Client: A tryptophan on a helix stands out at this site on the DUF7668 domain-containing protein from Sphingomonadales. What suits an antibody Fv here?

Target: MAEKDDAEHPIPLEWRPLLTNVAAAFVEGDFGLERGIEGVAPVDAETQEWIAESIDAYGETLAPLDPTVWERSCYSWDGANNHWRLLVDLTTVAEPVSDLVLHARLSDTDPPMLTIYAVYVP

Starting Fv: VH: EVQLVESGGSVVQPGRALRLSCAASGITIRDVNMYWVRQAPGKGLEWLGVIRDGSSSTYYADSVKGRFTISRDNSKNTLYLQMNSLRIEDTAVYYCAKGGSDILSPGHPMDVWGQGTTVTVSS VL: QSVLTQPRSVSGSPGQSVTISCTGTSSKIKPGNFISWYQQHPGKAPKFMIYDVNYRPSGVPDRFSGSKSGNTASLIISGLQAEDEADYYCSSLAIGRTGVFGGGTQLTVL

Here is the predicted structure of the unmutated complex.
């Protein structure tokens, strides 16, 4: 059970496959998640454009997540908005842990829904 | 408790170099993003660059890219800004700042600032 | 030129509310998602006031709040006091960069 406190926590094992699938879709250039991922909301056009431009400006090619990204990736509870905020380090061909971060939100629902918020350098 | 103190500001001629220091106490600078920001007289704040927590990755504003270099010495808990090929428009108060470590503050909230050090580029 | 647009100045009377806007001028800026606000009194270093809508550091009064809509974020100061007279800057993430400041807003308390 994910914590609902003010602290940062490592991404739970049960959430990692979902996030790995999102990253894999981005590797294929599907920034809108148009092919669909169960448990993940579609990405609206403005956010899709922002993600694509952020990755292009970074100047490296995304790659499937290296297992070491989970060492620093984290979540925290946002009680004001009743969801978890997730920060997941992305992998590039040159960098197992890049400076690019996937920012996502996971709803406190059954089943939970992941929403992609941004990809950026923090 | 956390304090940042800049130093090294002076009057220099165009084309010269200058290195600024930012001594930190109450925090380990390796563990947080560290920023440089400047403010020209009578003007607004200008974001200059960042050195990332836990790594040596650096990112710079276009206005200083290629001329300025950010580094840190973790053993001295000190951040540096090396400024080369100084121009009159680099005249400013230079601040160092630390980023927050709270996940609820993604992006670049600069939560503690130094008092600034003044650089004047004049012939 | 700044890609975050703020009004040059705003004013208000003690006890009133003022709003300072911060609008991205490019699709490469999303201030409503990554906004932070800073207060600067003359001759002093900037002070971090607000992240996002309601994330205030300890010591910042709750009369300071934020809002966001589309590509615009706002700093709202209620119960205006004389010491609130200062310059206010928004900052946000920019694509291909890690940060940018708005041009600043001078708040005068009359």
């Amino acid at each position: 059970m994910a914590e609902k406190d003010d602290a940062e926590h490592p991404i739970p094992l049960e959430w990692r496959p979902l996030l790995t699938n999102v990253a894999a879709a981005f590797v294929e250039g599907d920034f809108g998640l148009e092919r669909g991922i169960e448990g993940v909301a579609p990405v609206d056009a403005e956010t899709q454009e922002w993600i694509a431009e952020s990755i292009d400006a970074y100047g490296e090619t995304l790659a499937p997540l290296d297992p070491t990204v989970w060492e620093r990736s984290c979540y925290s509870w946002d009680g004001a908005n009743n969801h978890w905020r997730l920060l997941v380090d992305l992998t590039t061909v040159a960098e197992p842990v890049s400076d690019l971060v996937l920012h996502a939100r996971l709803s406190d629902t059954d089943p939970p829904m992941l929403t992609i918020y941004a990809v950026y350098v923090p | 408790e956390v304090q940042l103190v800049e130093s090294g500001g002076s009057v220099v001629q165009p084309g010269r170099a200058l290195r600024l220091s930012c001594a930190a106490s109450g925090i380990t600078i390796r563990d947080v993003n560290m920023y440089w920001v400047r403010q020209a007289p009578g003007k607004g704040l200008e974001w200059l660059g960042v050195i990332r927590d836990g790594s040596s990755s650096t990112y710079y504003a276009d206005s200083v890219k290629g001329r300025f270099t950010i580094s840190r010495d973790n053993s001295k808990n000190t951040l540096y800004l090396q400024m080369n090929s100084l121009r009159i428009e680099d005249t400013a108060v230079y601040y160092c700042a630390k980023g927050g470590s709270d996940i609820l503050s993604p992006g670049h909230p600069m939560d503690v600032w130094g008092q600034g050090t003044t650089v004047t580029v004049s012939s | 030129q700044s890609v975050l647009t703020q009004p040059r100045s705003v004013s208000g009377s003690p006890g009133q509310s003022v709003t300072i806007s911060c609008t991205g001028t490019s699709s490469k800026i999303k201030p409503g998602n990554f906004i932070s606000w800073y207060q600067q009194h003359p001759g002093k270093a900037p002070k971090f006031m607000i992240y996002d809508v309601n994330y205030r550091p300890s010591g910042v009064p709750d009369r300071f709040s934020g809002s966001k809509s589309g590509n615009t974020a706002s700093l709202i100061i209620s119960g205006l006091q004389a010491e609130d007279e200062a310059d206010y800057y928004c900052s946000s993430l920019a694509i291909g960069r890690t940060g940018v400041f708005g041009g600043g807003t001078q708040l005068t308390v009359l």

Consultant: Every outcome is a prediction, drawn from computed structures of the two together. Numbering is sequential along each chain, and antibody residues are marked heavy-chain or light-chain.

Client: The first step combines heavy-chain S101T and P106W with light-chain K30M and N33Y. On the target, the serine grazes E8, the proline meets L87, H103 and Y120, the lysine E46 and W50, and the asparagine Y117.

Consultant: Predicted affinity is about unchanged, so the start remains our template, the design we build on. The tryptophan reaches target R85, but the E46 contact and a Y117 hydrogen bond disappear. Gains and losses may cancel.

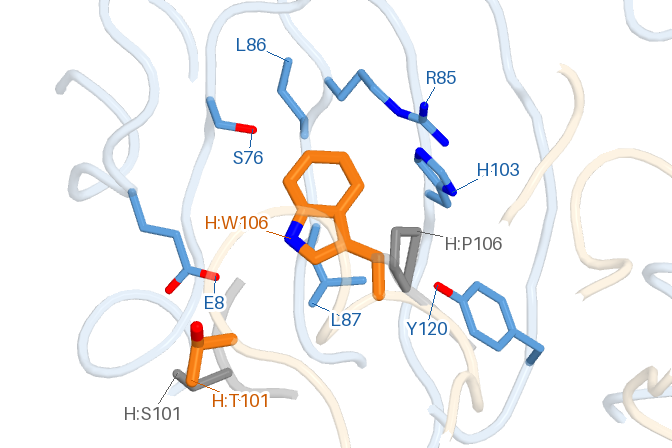
Heavy-chain P106W and S101T near target E8, R85 and Y120, with old side chains gray, new ones orange and target residues blue. Throughout, dashed lines are the polar contacts of just the one model drawn; the text counts only contacts that most of the models share.

Client: What about heavy-chain G107K, where glycine brushes target Y120 and P122, with light-chain T98R, which starts without steady contact?

Consultant: A large predicted loss, with no reliable placement. Lysine may not fit the glycine's space.

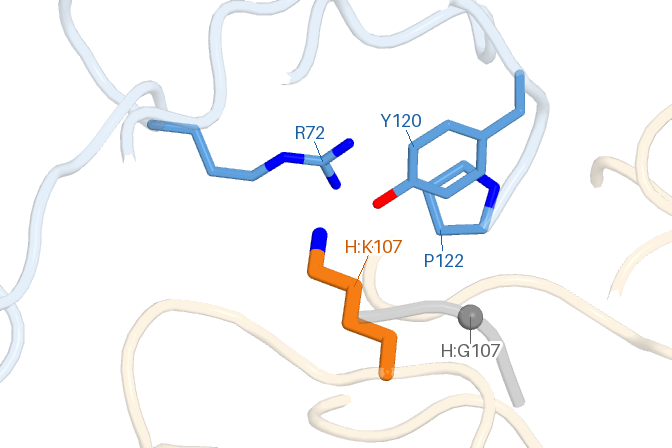
Heavy-chain G107K overlaid on the template pose, near target R72, Y120 and P122.

Client: And heavy-chain S57D and S101R? The first serine hydrogen-bonds to target D99; the second grazes E8.

Consultant: They are expected to hurt badly, and the pose is uncertain. Aspartate may repel D99.

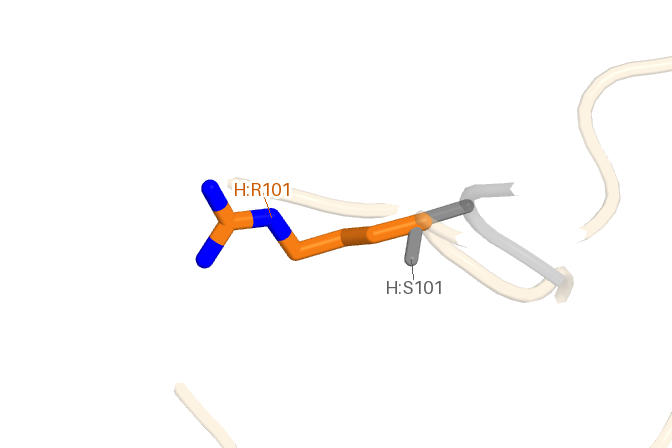
Heavy-chain S101R overlaid on the template pose.

Client: Next come light-chain Y51F, L93D, I95V and T98Q. Only the leucine and isoleucine hold contacts, sharing target W50 and reaching Y120 and E53 respectively.

Consultant: This is expected to reduce affinity sharply. No convincing complex emerges, perhaps because aspartate puts charge against aromatic rings.

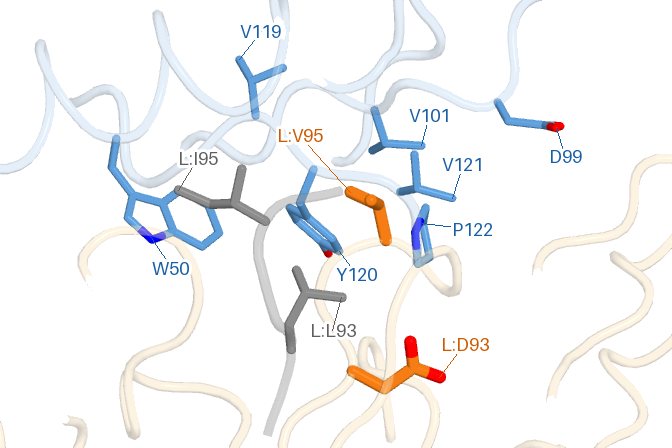
Light-chain I95V and L93D overlaid near target W50 and Y120.

Client: Take heavy-chain R52T, I103L and L104I with light-chain D52G. The arginine pairs with target D99 and the aspartate with R85, while the others touch E8, C74, S76 and R85.

Consultant: The predicted loss is large, and the binding mode unresolved. Removing both salt bridges could explain it.

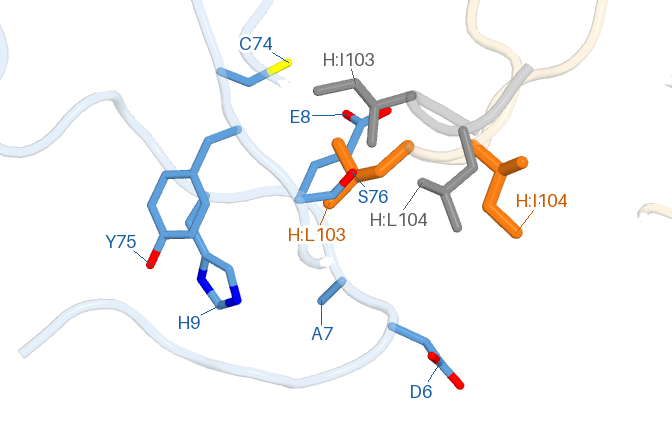
Heavy-chain L104I and I103L overlaid near target E8, C74 and S76.

Client: How about heavy-chain L104F and light-chain K30R? The leucine rests on target S76, its backbone bonding to R85; the lysine lies against E46 and W50.

Consultant: The modelled interface improves, making this the template. Phenylalanine spreads across target C74, Y75, S76, R85, L86 and L87, while arginine keeps W50. The broad ring probably covers these strands better, though neither swap appears alone.

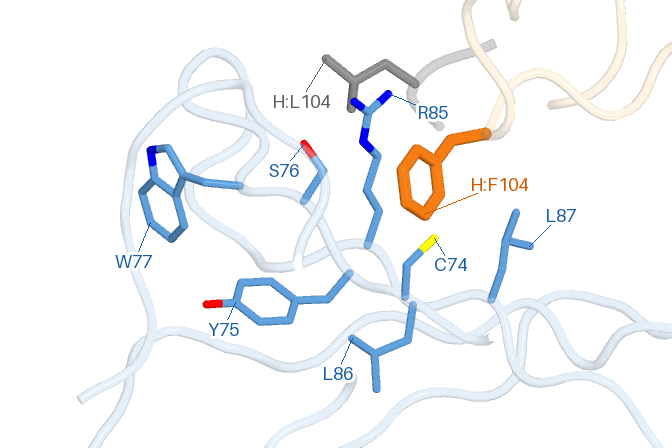
Heavy-chain L104F among target C74, S76, R85 and L87.

Client: Then heavy-chain N33F and light-chain Y55Q? The asparagine hydrogen-bonds to the target's P122 backbone, the tyrosine to D78 and N81.

Consultant: That step is expected to hurt. Phenylalanine touches P122 without the bond, glutamine finds no steady partner, and heavy-chain R52 loses its bridge to target D99. Those missing polar links are the likely cost.

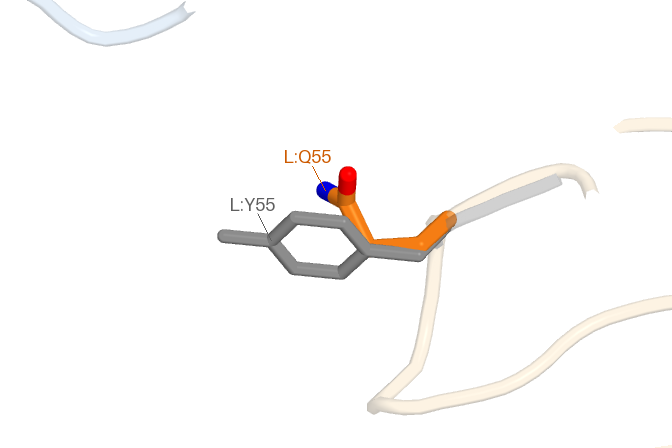
Light-chain Y55Q, with the template overlaid on the new pose.

Client: Consider heavy-chain R52L and S55K. The arginine bridges to target D99 and bonds to the P122 backbone, close to R72. The serine has no lasting contact.

Consultant: A large predicted gain, and the new template. Leucine nestles against target D99 and V121. Lysine takes over the salt bridge and bonds to the S98 backbone, although it too lies near R72. Dividing packing and charge between two positions may suit this loop.

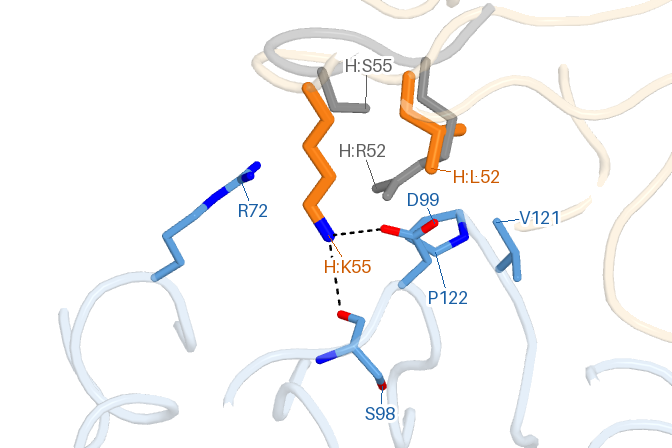
Heavy-chain R52L and S55K near target R72, S98, D99 and V121.

Client: What of heavy-chain L52Y and F104D with light-chain R30S and G96R? In order, the originals contact target D99 and V121, the strand patch, W50 and Y117, and the V121 backbone.

Consultant: They are expected to reduce affinity greatly, leaving no dependable pose. Replacing the ring with a small acid plausibly forfeits the strand packing.

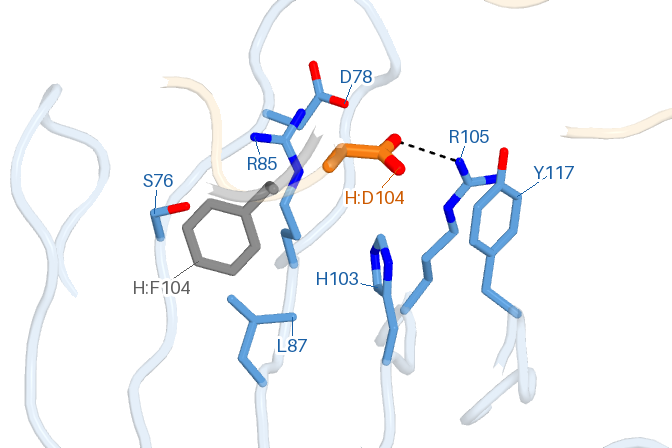
Heavy-chain F104D near target S76, R85 and L87.

Client: And heavy-chain S57D with light-chain N33T, F34L and L93Y? The serine bonds to target D99; the others cover W50, Y117, A118 and Y120.

Consultant: The modelled interface deteriorates severely. Tyrosine adds a bond to the target's V121 backbone, but aspartate loses D99 and the new leucine keeps only W50. Repulsion and thinner packing may both contribute.

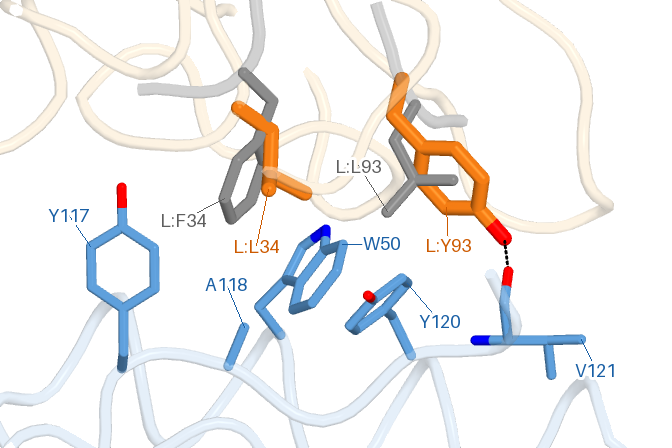
Light-chain L93Y and F34L near target W50, Y117 and Y120.

Client: Next is heavy-chain N33Y with light-chain I29V. The asparagine bonds to target P122, and the isoleucine skims W50.

Consultant: A predicted loss. Tyrosine merely brushes target V121, and valine holds no contact. Both aromatic replacements of this asparagine sacrifice its backbone bond, suggesting the small amide fits better.

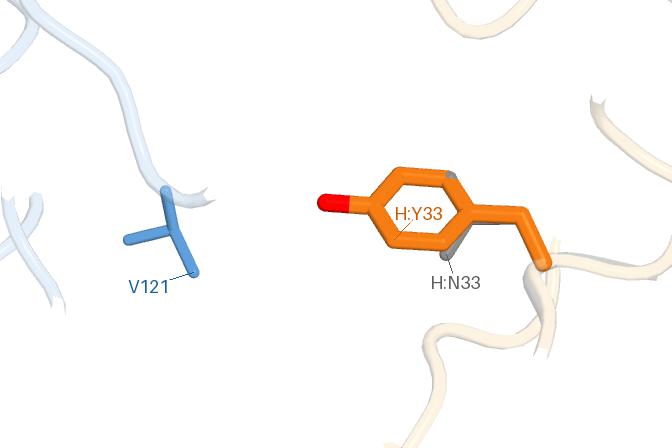
Heavy-chain N33Y near target V121, with the template overlaid on the new pose.

Client: What about heavy-chain K55Q and I103F with light-chain R30N and I95L? The originals meet target S98 and D99, E8 and L87, W50 and Y117, and E53, respectively.

Consultant: These are expected to hurt considerably. Asparagine bonds to target E46 and leucine meets W50 and E53, but glutamine and phenylalanine make only glancing contacts. Losing the D99 salt bridge probably matters.

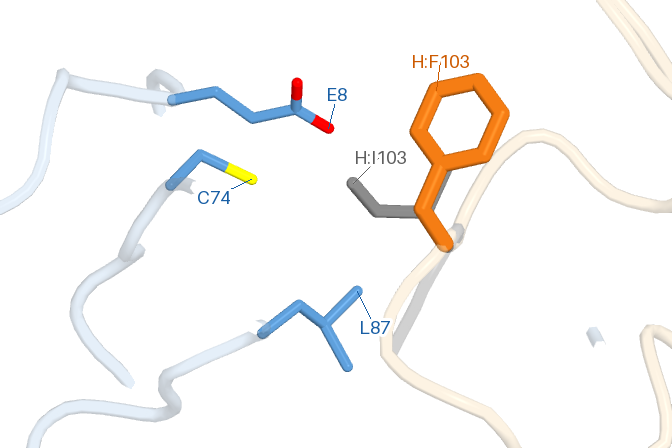
Heavy-chain I103F near target E8, C74 and L87.

Client: Now heavy-chain Y59L and D102Y with light-chain F34W and G96A. The tyrosine bonds to target D99, the aspartate to R85 and the glycine to V121; the phenylalanine covers W50, Y117 and A118.

Consultant: The step brings a large predicted loss and no trustworthy pose. Lost polar bonds or crowding could be responsible.

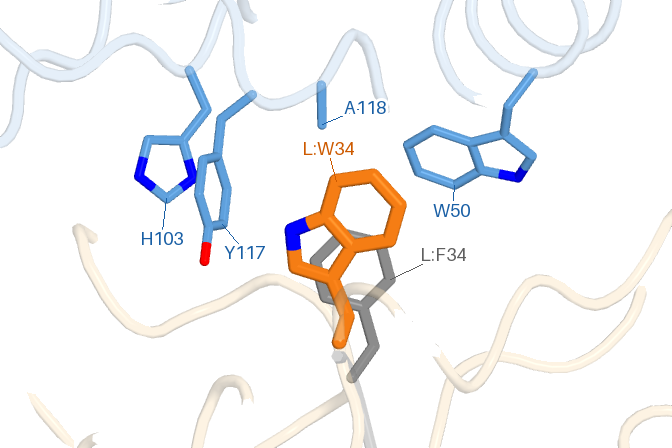
Light-chain F34W near target W50, Y117 and A118.

Client: And heavy-chain L52F and I103L with light-chain F34S and I95L? The heavy-chain pair touches target D99, V121, E8 and L87, the light-chain pair W50, Y117, A118 and E53.

Consultant: They are expected to reduce affinity steeply. With no settled pose, I can only suspect that serine leaves the target's aromatics uncovered.

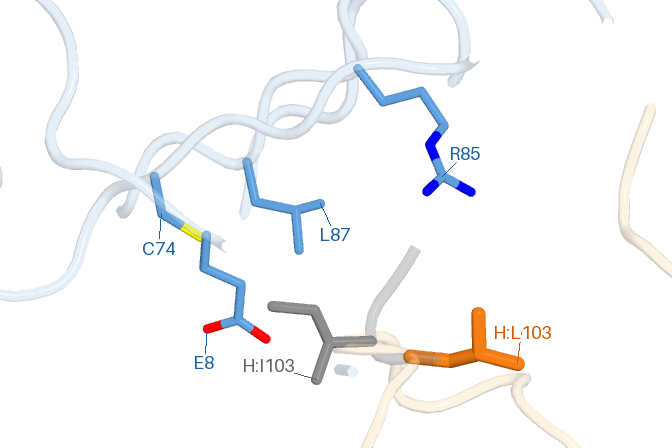
Heavy-chain I103L overlaid near target E8, C74 and L87.

Client: How about heavy-chain D53R with light-chain G32D, N33L and T98S? The aspartate grazes target R72, the asparagine leans on Y117, and the others lack steady contacts.

Consultant: This is expected to enhance affinity and becomes the template. Leucine lies against target Y117 and adds a backbone hydrogen bond, while light-chain R30 gains a salt bridge to target E46. These may outweigh the new arginine and aspartate sitting near like charges, target R72 and E46, but no single swap can be credited.

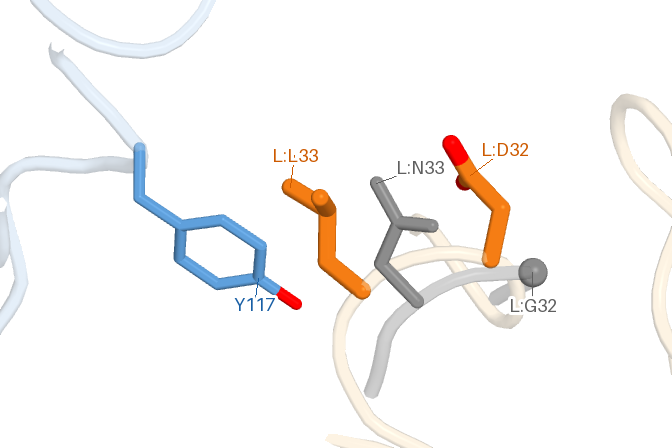
Light-chain N33L and G32D with target Y117.

Client: Then heavy-chain Y59E with light-chain S27D, Y55V and I95L? The heavy-chain tyrosine contacts target D99 and V121. The serine skims W50 and E53, the other tyrosine D78, and the isoleucine rests on W50, E53 and S54.

Consultant: The modelled interface deteriorates markedly. Leucine keeps the helix contacts, but glutamate and valine hold none, aspartate sits near target E53, and light-chain L33 loses target Y117. Adding acids beside acids likely contributes.

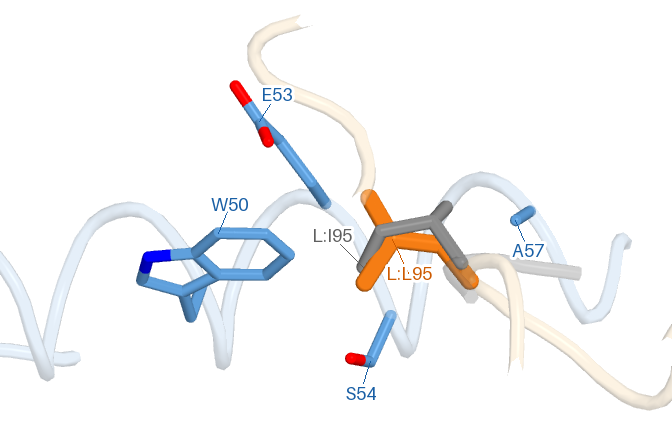
Light-chain I95L near target W50, E53 and S54.

Client: Which design comes out best?

Consultant: The template from step fifteen, a large predicted gain over the start. It carries heavy-chain R52L, D53R, S55K and L104F with light-chain K30R, G32D, N33L and T98S.

Its sequence: VH: EVQLVESGGSVVQPGRALRLSCAASGITIRDVNMYWVRQAPGKGLEWLGVILRGKSSTYYADSVKGRFTISRDNSKNTLYLQMNSLRIEDTAVYYCAKGGSDIFSPGHPMDVWGQGTTVTVSS VL: QSVLTQPRSVSGSPGQSVTISCTGTSSKIRPDLFISWYQQHPGKAPKFMIYDVNYRPSGVPDRFSGSKSGNTASLIISGLQAEDEADYYCSSLAIGRSGVFGGGTQLTVL

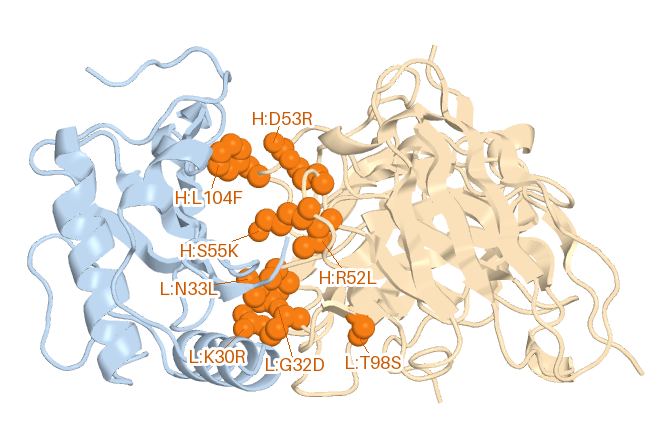
The final complex, target pale blue and binder pale orange, with changed side chains as orange spheres.

Client: So what does this target want?

Consultant: The predictions favor an aromatic ring at heavy-chain 104 across the target's strands, with heavy-chain D102 pairing with target R85. Around target D99, they favor heavy-chain leucine at 52, lysine at 55 and hydroxyls at 57 and 59, with heavy-chain N33 bonding to the target's P122 backbone. Hydrophobic light-chain residues at 33, 34, 93 and 95 cover target W50, Y117 and Y120, and light-chain R30 pairs with target E46.

They disfavor acids facing target D99 or replacing the hydrophobic anchors, aromatics at heavy-chain 33, and replacing light-chain F34. Because the swaps come in groups, each preference remains an inference.